Interviewer: What surface does the binder cover? The target is a bacterial death-on-curing family toxin from a type II toxin-antitoxin system, and the binder is a 63-residue minibinder.

Target sequence: MTYTYLTVEQVLEIHSDQIKQTGGSPGIIAMGALESALARPRLGYYHSLIEEATAFLESLATNHPFLDGNKRVAFLATDLFLRLNGFSINCDADEANRFIRNILEDRQDRFDRVRNWLKAHVVPTPS

Starting binder: MSDEELELAPIKEEVAKRIQEKLNGNVEEILTMLRERRKDGTSDVYALVLDKDGRIRFFRIRV

The two are predicted to dock like this:
Amino acid sequence: MTYTYLTVEQVLEIHSDQIKQTGGSPGIIAMGALESALARPRLGYYHSLIEEATAFLESLATNHPFLDGNKRVAFLATDLFLRLNGFSINCDADEANRFIRNILEDRQDRFDRVRNWLKAHVVPTPS
Amino acid sequence: MSDEELELAPIKEEVAKRIQEKLNGNVEEILTMLRERRKDGTSDVYALVLDKDGRIRFFRIRV
Repeated sequence: MTYTYLTVEQVLEIHSDQIKQTGGSPGIIAMGALESALARPRLGYYHSLIEEATAFLESLATNHPFLDGNKRVAFLATDLFLRLNGFSINCDADEANRFIRNILEDRQDRFDRVRNWLKAHVVPTPS
Repeated sequence: MSDEELELAPIKEEVAKRIQEKLNGNVEEILTMLRERRKDGTSDVYALVLDKDGRIRFFRIRV
């Protein structure tokens, strides 16, 4: 099973773009938190692209690697990961924002809630 | 601005222009761009774009 994964440098580039667009504070609070989020999908506990994307999204959103932009980076990096592997998240930006906010506000069954949301919204990338 | 940011700005401007052309101006926001350098000196730029209909569009553009 050979998925295409993002690198630390690529996620940092996504973050830099978001800060440039929004005017938020640049900065990495915890490089280890970012590295952990990127490593988690590869630990061998996950059995599908959806589950790996779930682990990636949850870790980026909750590990708080950056000073600003963690939620938006978590969503965009996960969507890019999926698209590099032939899938995409089918929702609008407002729905995405509500989903990420809900995940952060409630810890109960978070992995399962993220996985179920992704299963409902992930589709093959249109040609 | 870092040297890397100065190098990337012209590339990202060109990709943004091509995206505007591909969507006939139906661009609300370019959400992010991600450059992958190739061994031959060219780059692939992956872009996520919010269109004015609220859809997220994806482009891979070689520069």

Designer: It covers a mostly helical face, where the target's nonpolar L76, L80 and L84 lie near its polar Q10, E13, D17, Q18 and Q21. The binder meets it with a helix and three strands. Every structure and binding outcome here is predicted, and none is measured.

Interviewer: The first design changes the binder's I to L at position 30, L to F at position 34 and F to L at position 58. What happens?

Designer: Computed binding goes down, so the start remains the incumbent, the best design so far and the base for new edits. Originally, I30 makes a backbone hydrogen bond to target Q21, L34 rests against target Q10 and L80, and F58 against target L80 and R83. The edited binder cannot be placed reliably, and no single edit can be blamed.

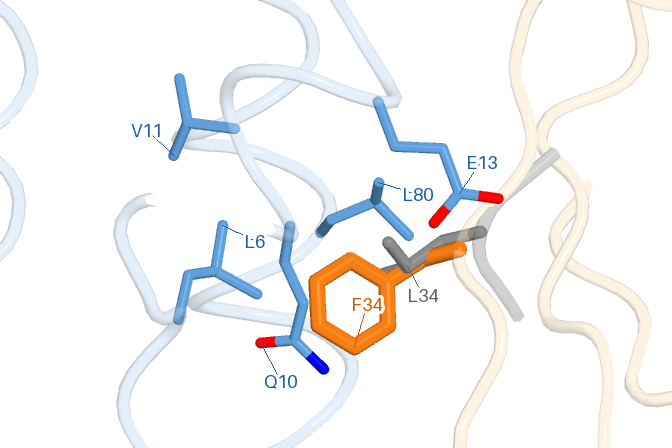
L to F at position 34, overlaid on the earlier pose, with the old side chain gray, the new one orange and target L6, Q10, V11, E13 and L80 blue. Here and below, any dashes link polar atoms that lie close in one sampled model; the text follows the consensus of the predictions, so the two can differ.

Interviewer: What about E to D at position 29, L to R at position 31 and G to F at position 54?

Designer: The modelled interface deteriorates, leaving the pose uncertain. A shorter acid may miss E29's salt bridge with target R72, and arginine may be a poor substitute for L31 against nonpolar target L76.

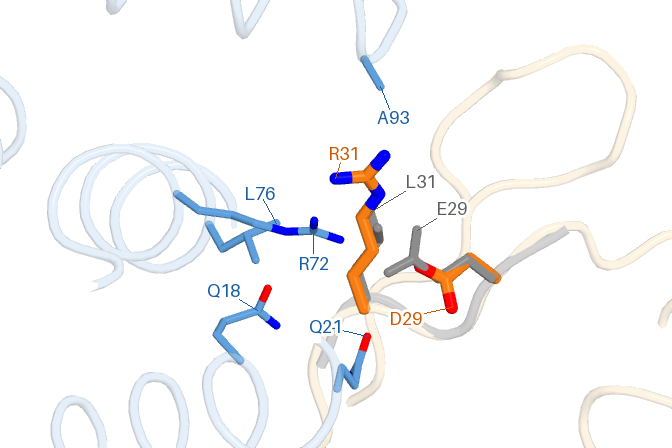
L to R at position 31 and E to D at position 29, overlaid on the earlier pose near target Q18, Q21, R72 and L76.

Interviewer: And K to F at position 12 alone?

Designer: Computed binding goes down. K12, on the binder's helix, forms salt bridges with target E13 and D17. Phenylalanine has no charge to offer them, which may be why no dependable pose emerges.

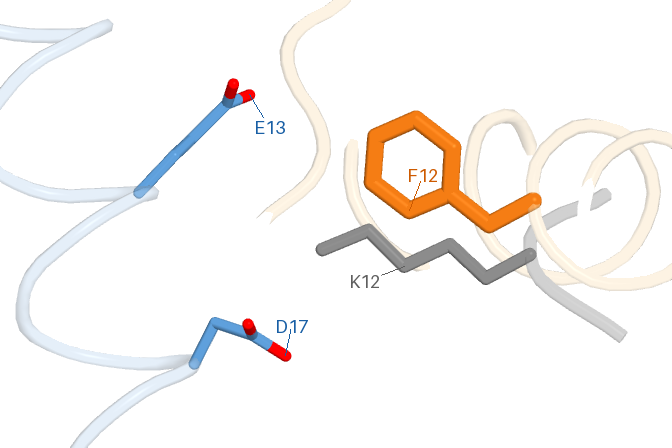
K to F at position 12, beside target E13 and D17.

Interviewer: How do L to S at position 8, Y to F at position 46 and G to L at position 54 fare?

Designer: Together they send computed binding down. Y46 lies against target L84, while L8 and G54 only graze the target. With no trustworthy new pose, the contacts leave the cause open.

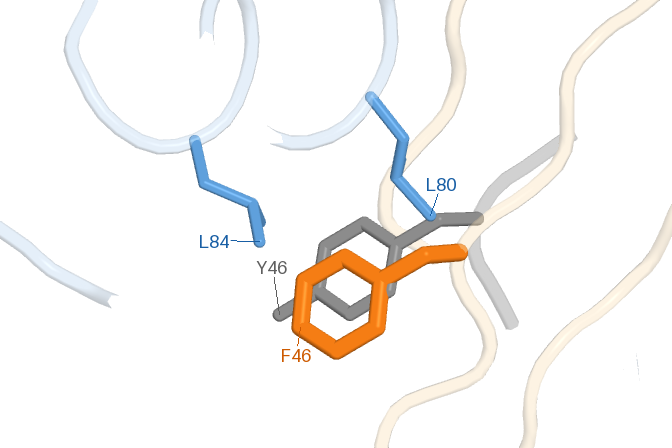
Y to F at position 46, with target L80 and L84.

Interviewer: What does P to R at position 10 do?

Designer: The modelled interface improves, making this the incumbent. Neither residue touches the target consistently. Elsewhere, binder I56 gains contact with target F75, and binder L48 loses target L80. Proline disrupts helical hydrogen bonding, so removing it may steady the binder's helix.

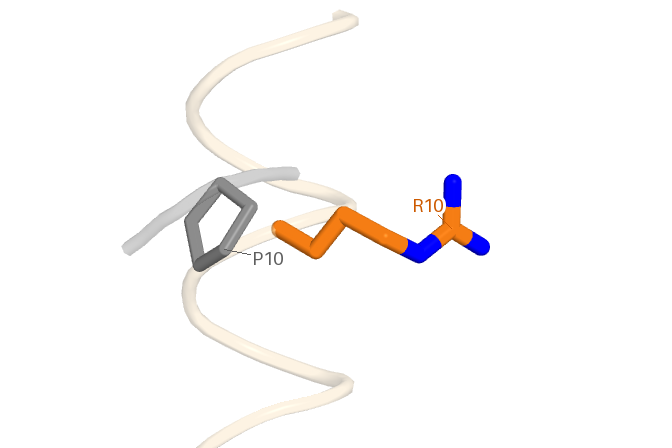
P to R at position 10, with no target residue near enough to draw.

Interviewer: And T to Y at position 32?

Designer: Computed binding goes down. T32, on the first strand, touches target I14 and hydrogen-bonds to target D17. The larger ring may not fit in this sequence context, though its placement is too uncertain to tell.

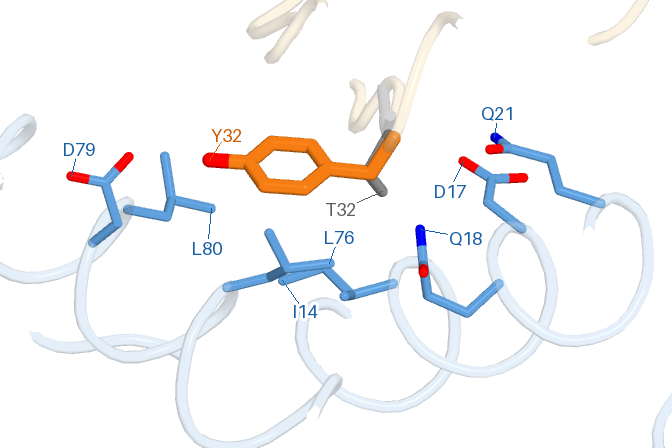
T to Y at position 32, among target I14, D17, L76, D79 and L80.

Interviewer: Take K to F at position 12, L to D at position 31 and I to F at position 56.

Designer: The modelled interface deteriorates badly, with no reliable pose. The design gives up the charge facing target E13 and D17, puts an acid where leucine meets target L76, and alters the residue against target F75. Burying an unpaired charge is costly, but any of these could contribute.

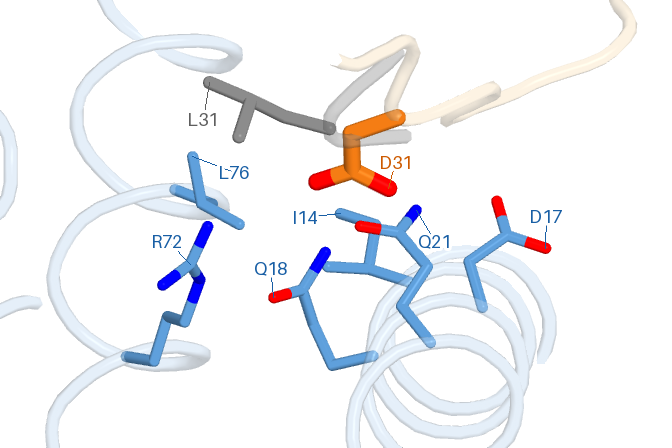
L to D at position 31, overlaid on the earlier pose near target D17, Q18, Q21 and L76.

Interviewer: What comes of E to A at position 29, I to M at position 30 and L to V at position 34?

Designer: Computed binding goes up sharply, and all three edits carry forward. A29 loses the salt bridge to target R72, while M30 keeps the backbone bond to target Q21. V34 retains leucine's contacts with target Q10, E13 and L80 and adds I14. Binder R35 gains a backbone bond to target Q10, and binder L48 regains target L80. Valine favors strands and may seat this one better, though the edits are not separated here.

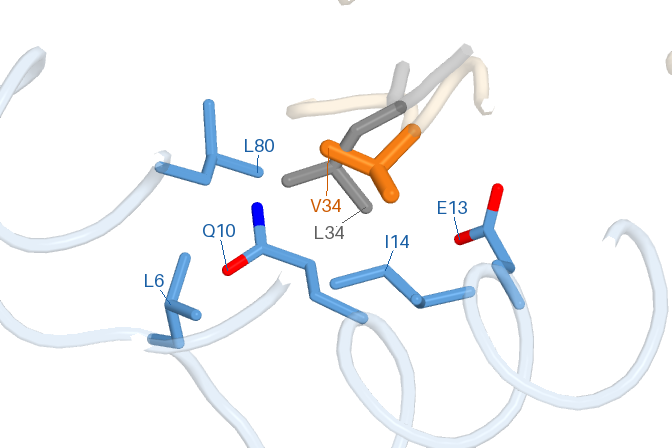
L to V at position 34, with target L6, Q10, E13, I14 and L80.

Interviewer: And the reverse edit alone, V to L at position 34?

Designer: Computed binding goes down steeply. V34's fit against target Q10, E13, I14 and L80 gives way to an unresolved pose. This isolates valine's importance, and suggests that the spot suits a compact side chain branched near the backbone.

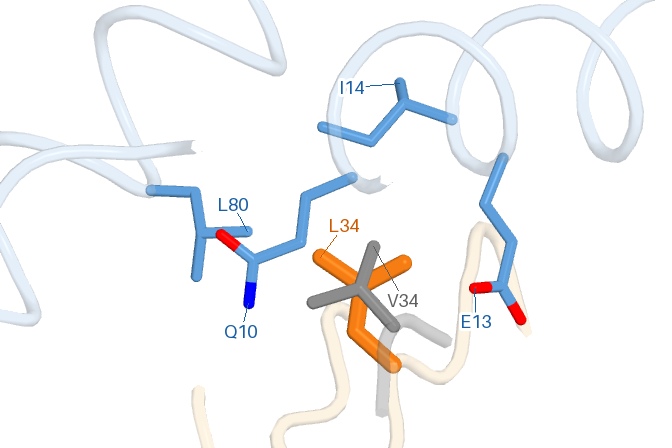
V to L at position 34, with target Q10, E13, I14 and L80.

Interviewer: What about L to T at position 31, E to K at position 36 and I to E at position 56?

Designer: The modelled interface deteriorates greatly, and the binder's placement is unclear. L31 and I56 cover target L76 and F75 respectively, so polar replacements plausibly sacrifice nonpolar packing. E36 only brushes target Q10.

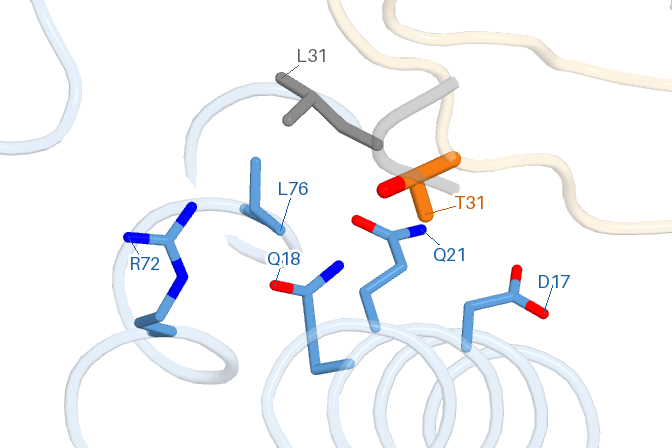
L to T at position 31, overlaid on the earlier pose near target Q18, Q21 and L76.

Interviewer: Suppose T to Y at position 32 comes with I to Y at position 56.

Designer: Computed binding goes up, giving a new incumbent. Y32 keeps target I14, trades the hydrogen bond to target D17 for one to D79, and reaches target L76 and L80. Y56 lies against target A93 and A96, where isoleucine contacts target F75 and R83. Binder G54 gains a backbone-to-backbone bond with target A93, although backbone bonds to target Q10 and Q21 disappear. Since Y32 alone lowers computed binding in an earlier design, its value seems to depend on Y56, the intervening edits, or both.

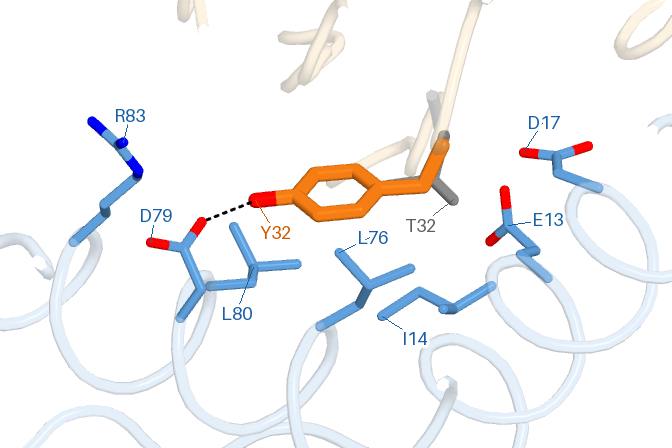
T to Y at position 32, with target I14, D17, L76, D79 and L80.

Interviewer: How about V to S at position 34, L to R at position 50 and F to L at position 58?

Designer: The modelled interface deteriorates, and the binder sits differently. S34 loses valine's steady contacts, R50 forms a salt bridge with target D17, and L58 meets target Q10 and L84 instead of L80 and R83. The new contacts apparently do not repay the lost packing.

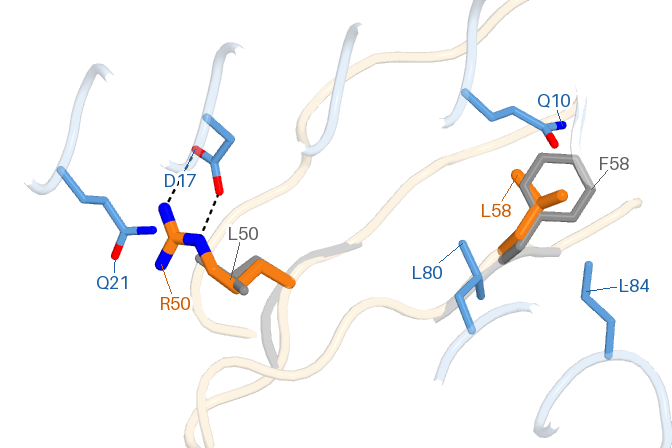
F to L at position 58 and L to R at position 50, with the old binder overlaid on the new pose near target Q10, D17, Q21, L80 and L84.

Interviewer: And R to K at position 35?

Designer: Computed binding holds about level, so the incumbent keeps R35. Both residues bond to target E13 through the backbone, which probably makes the side chain secondary.

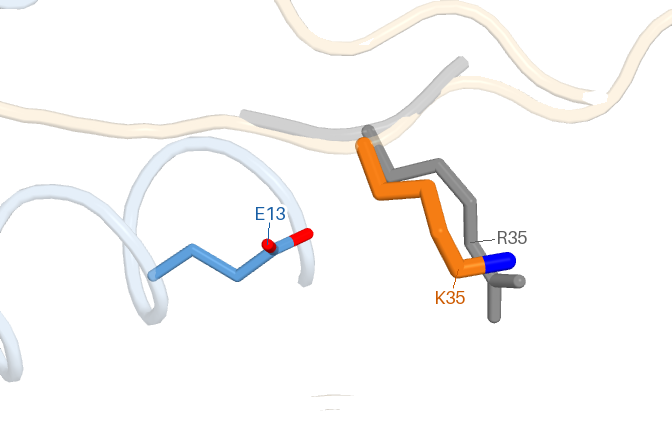
R to K at position 35, beside target E13.

Interviewer: What does Y to H at position 32 do?

Designer: It takes computed binding far down. Histidine still touches target I14 and L80 but loses the packing against target L76 and the hydrogen bond to target D79. The smaller, more polar ring probably fills this space less well.

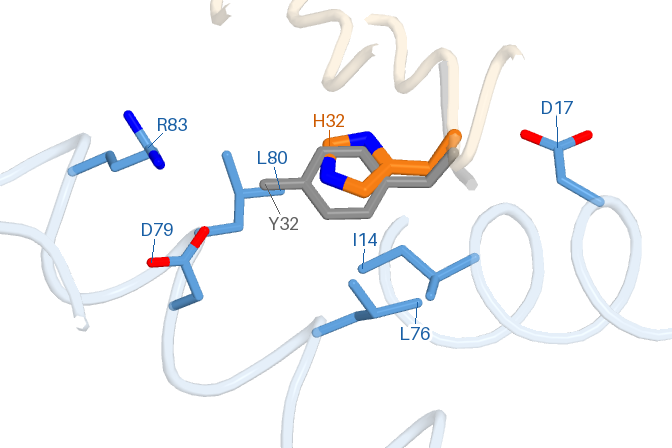
Y to H at position 32, among target I14, L76, D79 and L80.

Interviewer: Consider L to K at position 8, A to S at position 29 and R to N at position 35.

Designer: The modelled interface is essentially unchanged in quality, and the incumbent stays. K8 gains a salt bridge with target E9 while binder K12 loses its bridge with target E13, perhaps an even trade. S29 skims target Q21 as alanine does, and N35 preserves the backbone bond to target E13.

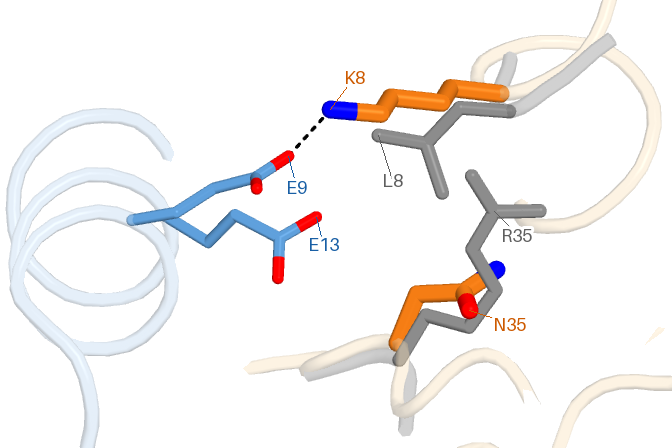
R to N at position 35 and L to K at position 8, with target E9 and E13.

Interviewer: What follows from V to K at position 34, E to Y at position 36 and G to Y at position 54?

Designer: The modelled interface deteriorates severely, with no credible pose. Long, charged lysine seems ill suited to valine's place against target I14 and L80. The tyrosines may also matter, replacing a light contact with target Q10 and the glycine bonded to target A93.

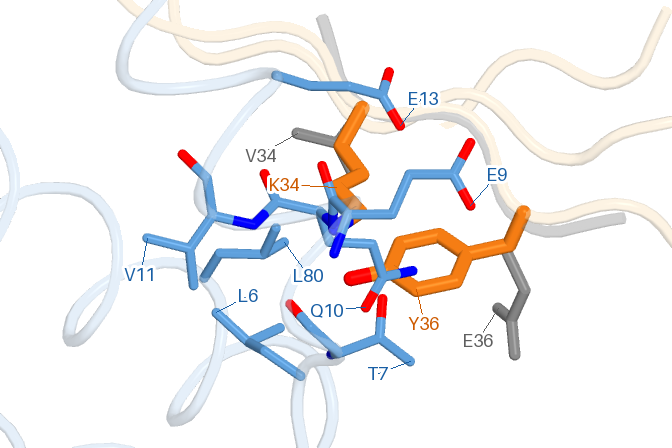
V to K at position 34 and E to Y at position 36, overlaid on the earlier pose near target E9, Q10, E13 and L80.

Interviewer: And K to R at position 12, L to M at position 48 and G to R at position 54?

Designer: The modelled interface improves, and this becomes the incumbent. R54 keeps the backbone bond to target A93 and adds packing and a salt bridge with target D94. R12 pairs with target D17 but loses E13 and sits near the target's like-charged K20. M48, like leucine, makes only glancing contact. Binder Y56 gains target F75 and C91, while binder Y32 gains target D17 and loses its bond to D79. The new salt bridge is a plausible contributor, but it is not isolated.

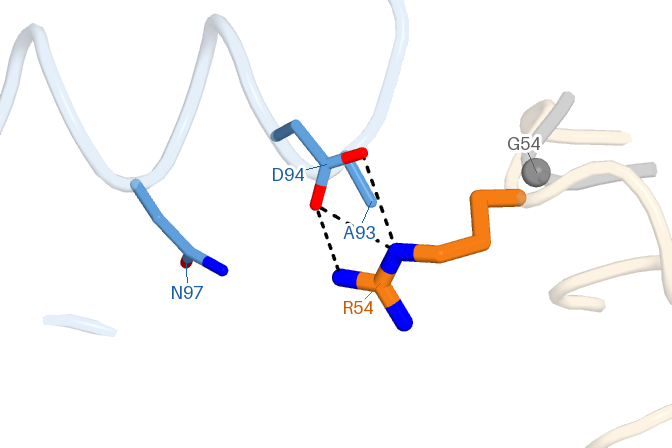
G to R at position 54, with target A93, D94 and N97.

Interviewer: What about M to L at position 48 alone?

Designer: Computed binding barely moves, and M48 stays. Either residue only skirts target L76, D79 and R83, which suggests that the preceding gain comes from one or both arginines.

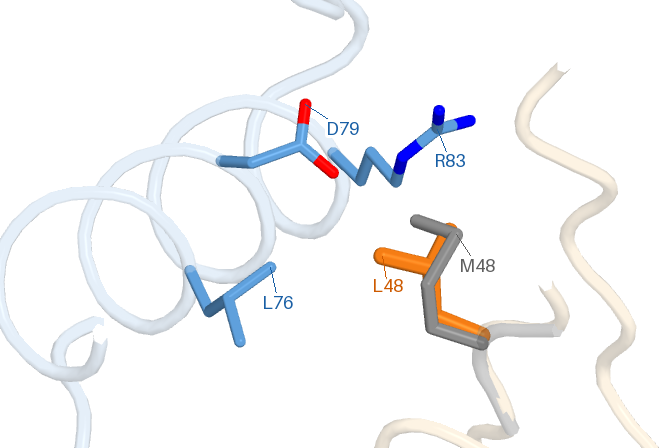
M to L at position 48, near target L76, D79 and R83.

Interviewer: How do R to G at position 12, E to K at position 36 and F to Y at position 58 fare?

Designer: Computed binding goes down. G12 loses the salt bridge with target D17, and glycine may also loosen the helix. K36 still grazes target Q10, and Y58 keeps target L80 and R83, so position 12 is the likeliest cause, though unproven.

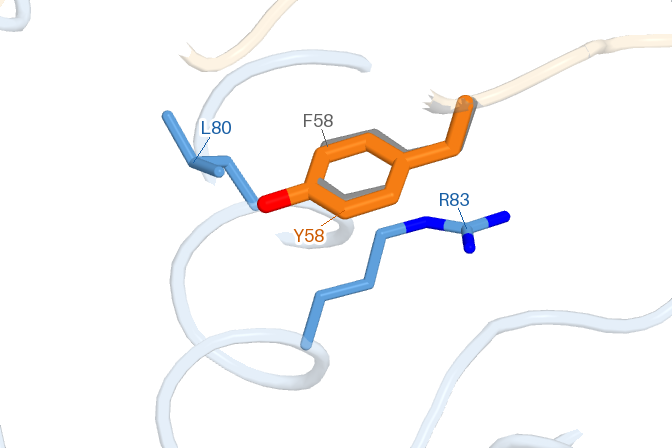
F to Y at position 58, beside target L80 and R83.

Interviewer: Which design is best overall?

Designer: The incumbent carrying R10, R12, A29, M30, Y32, V34, M48, R54 and Y56. Its computed binding is far above the start's, and its interface is predicted with confidence.

Final binder: MSDEELELARIREEVAKRIQEKLNGNVEAMLYMVRERRKDGTSDVYAMVLDKDRRYRFFRIRV

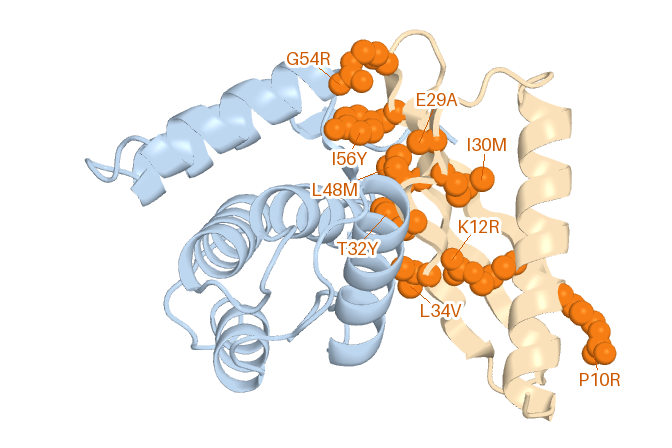
The whole final complex, with the target pale blue, the binder pale orange and side chains that differ from the start as orange spheres.

Interviewer: So what does this target want from a binder?

Designer: The predictions favor a strand whose backbone, at binder positions 31, 33 and 35, hydrogen-bonds to target Q18, D17 and E13. Its clearest side-chain preferences are compact valine at 34 and, in the final context, tyrosine at 32, both against target I14 and L80. They also favor a positive charge at binder position 12, facing target D17, and arginine over proline at position 10.

With less direct support, they favor leucine at binder position 31 against target L76, aromatic rings at 46 and 58 around target L80, tyrosine at 56 by target F75 and A93, and arginine at 54 beside target D94. Binder positions 35 and 48 tolerate the replacements tried.

They disfavor leucine at 34, histidine at 32 and removing the charge at 12. Judging only from combined edits, polar or charged side chains at binder positions 31 and 34 are also best avoided.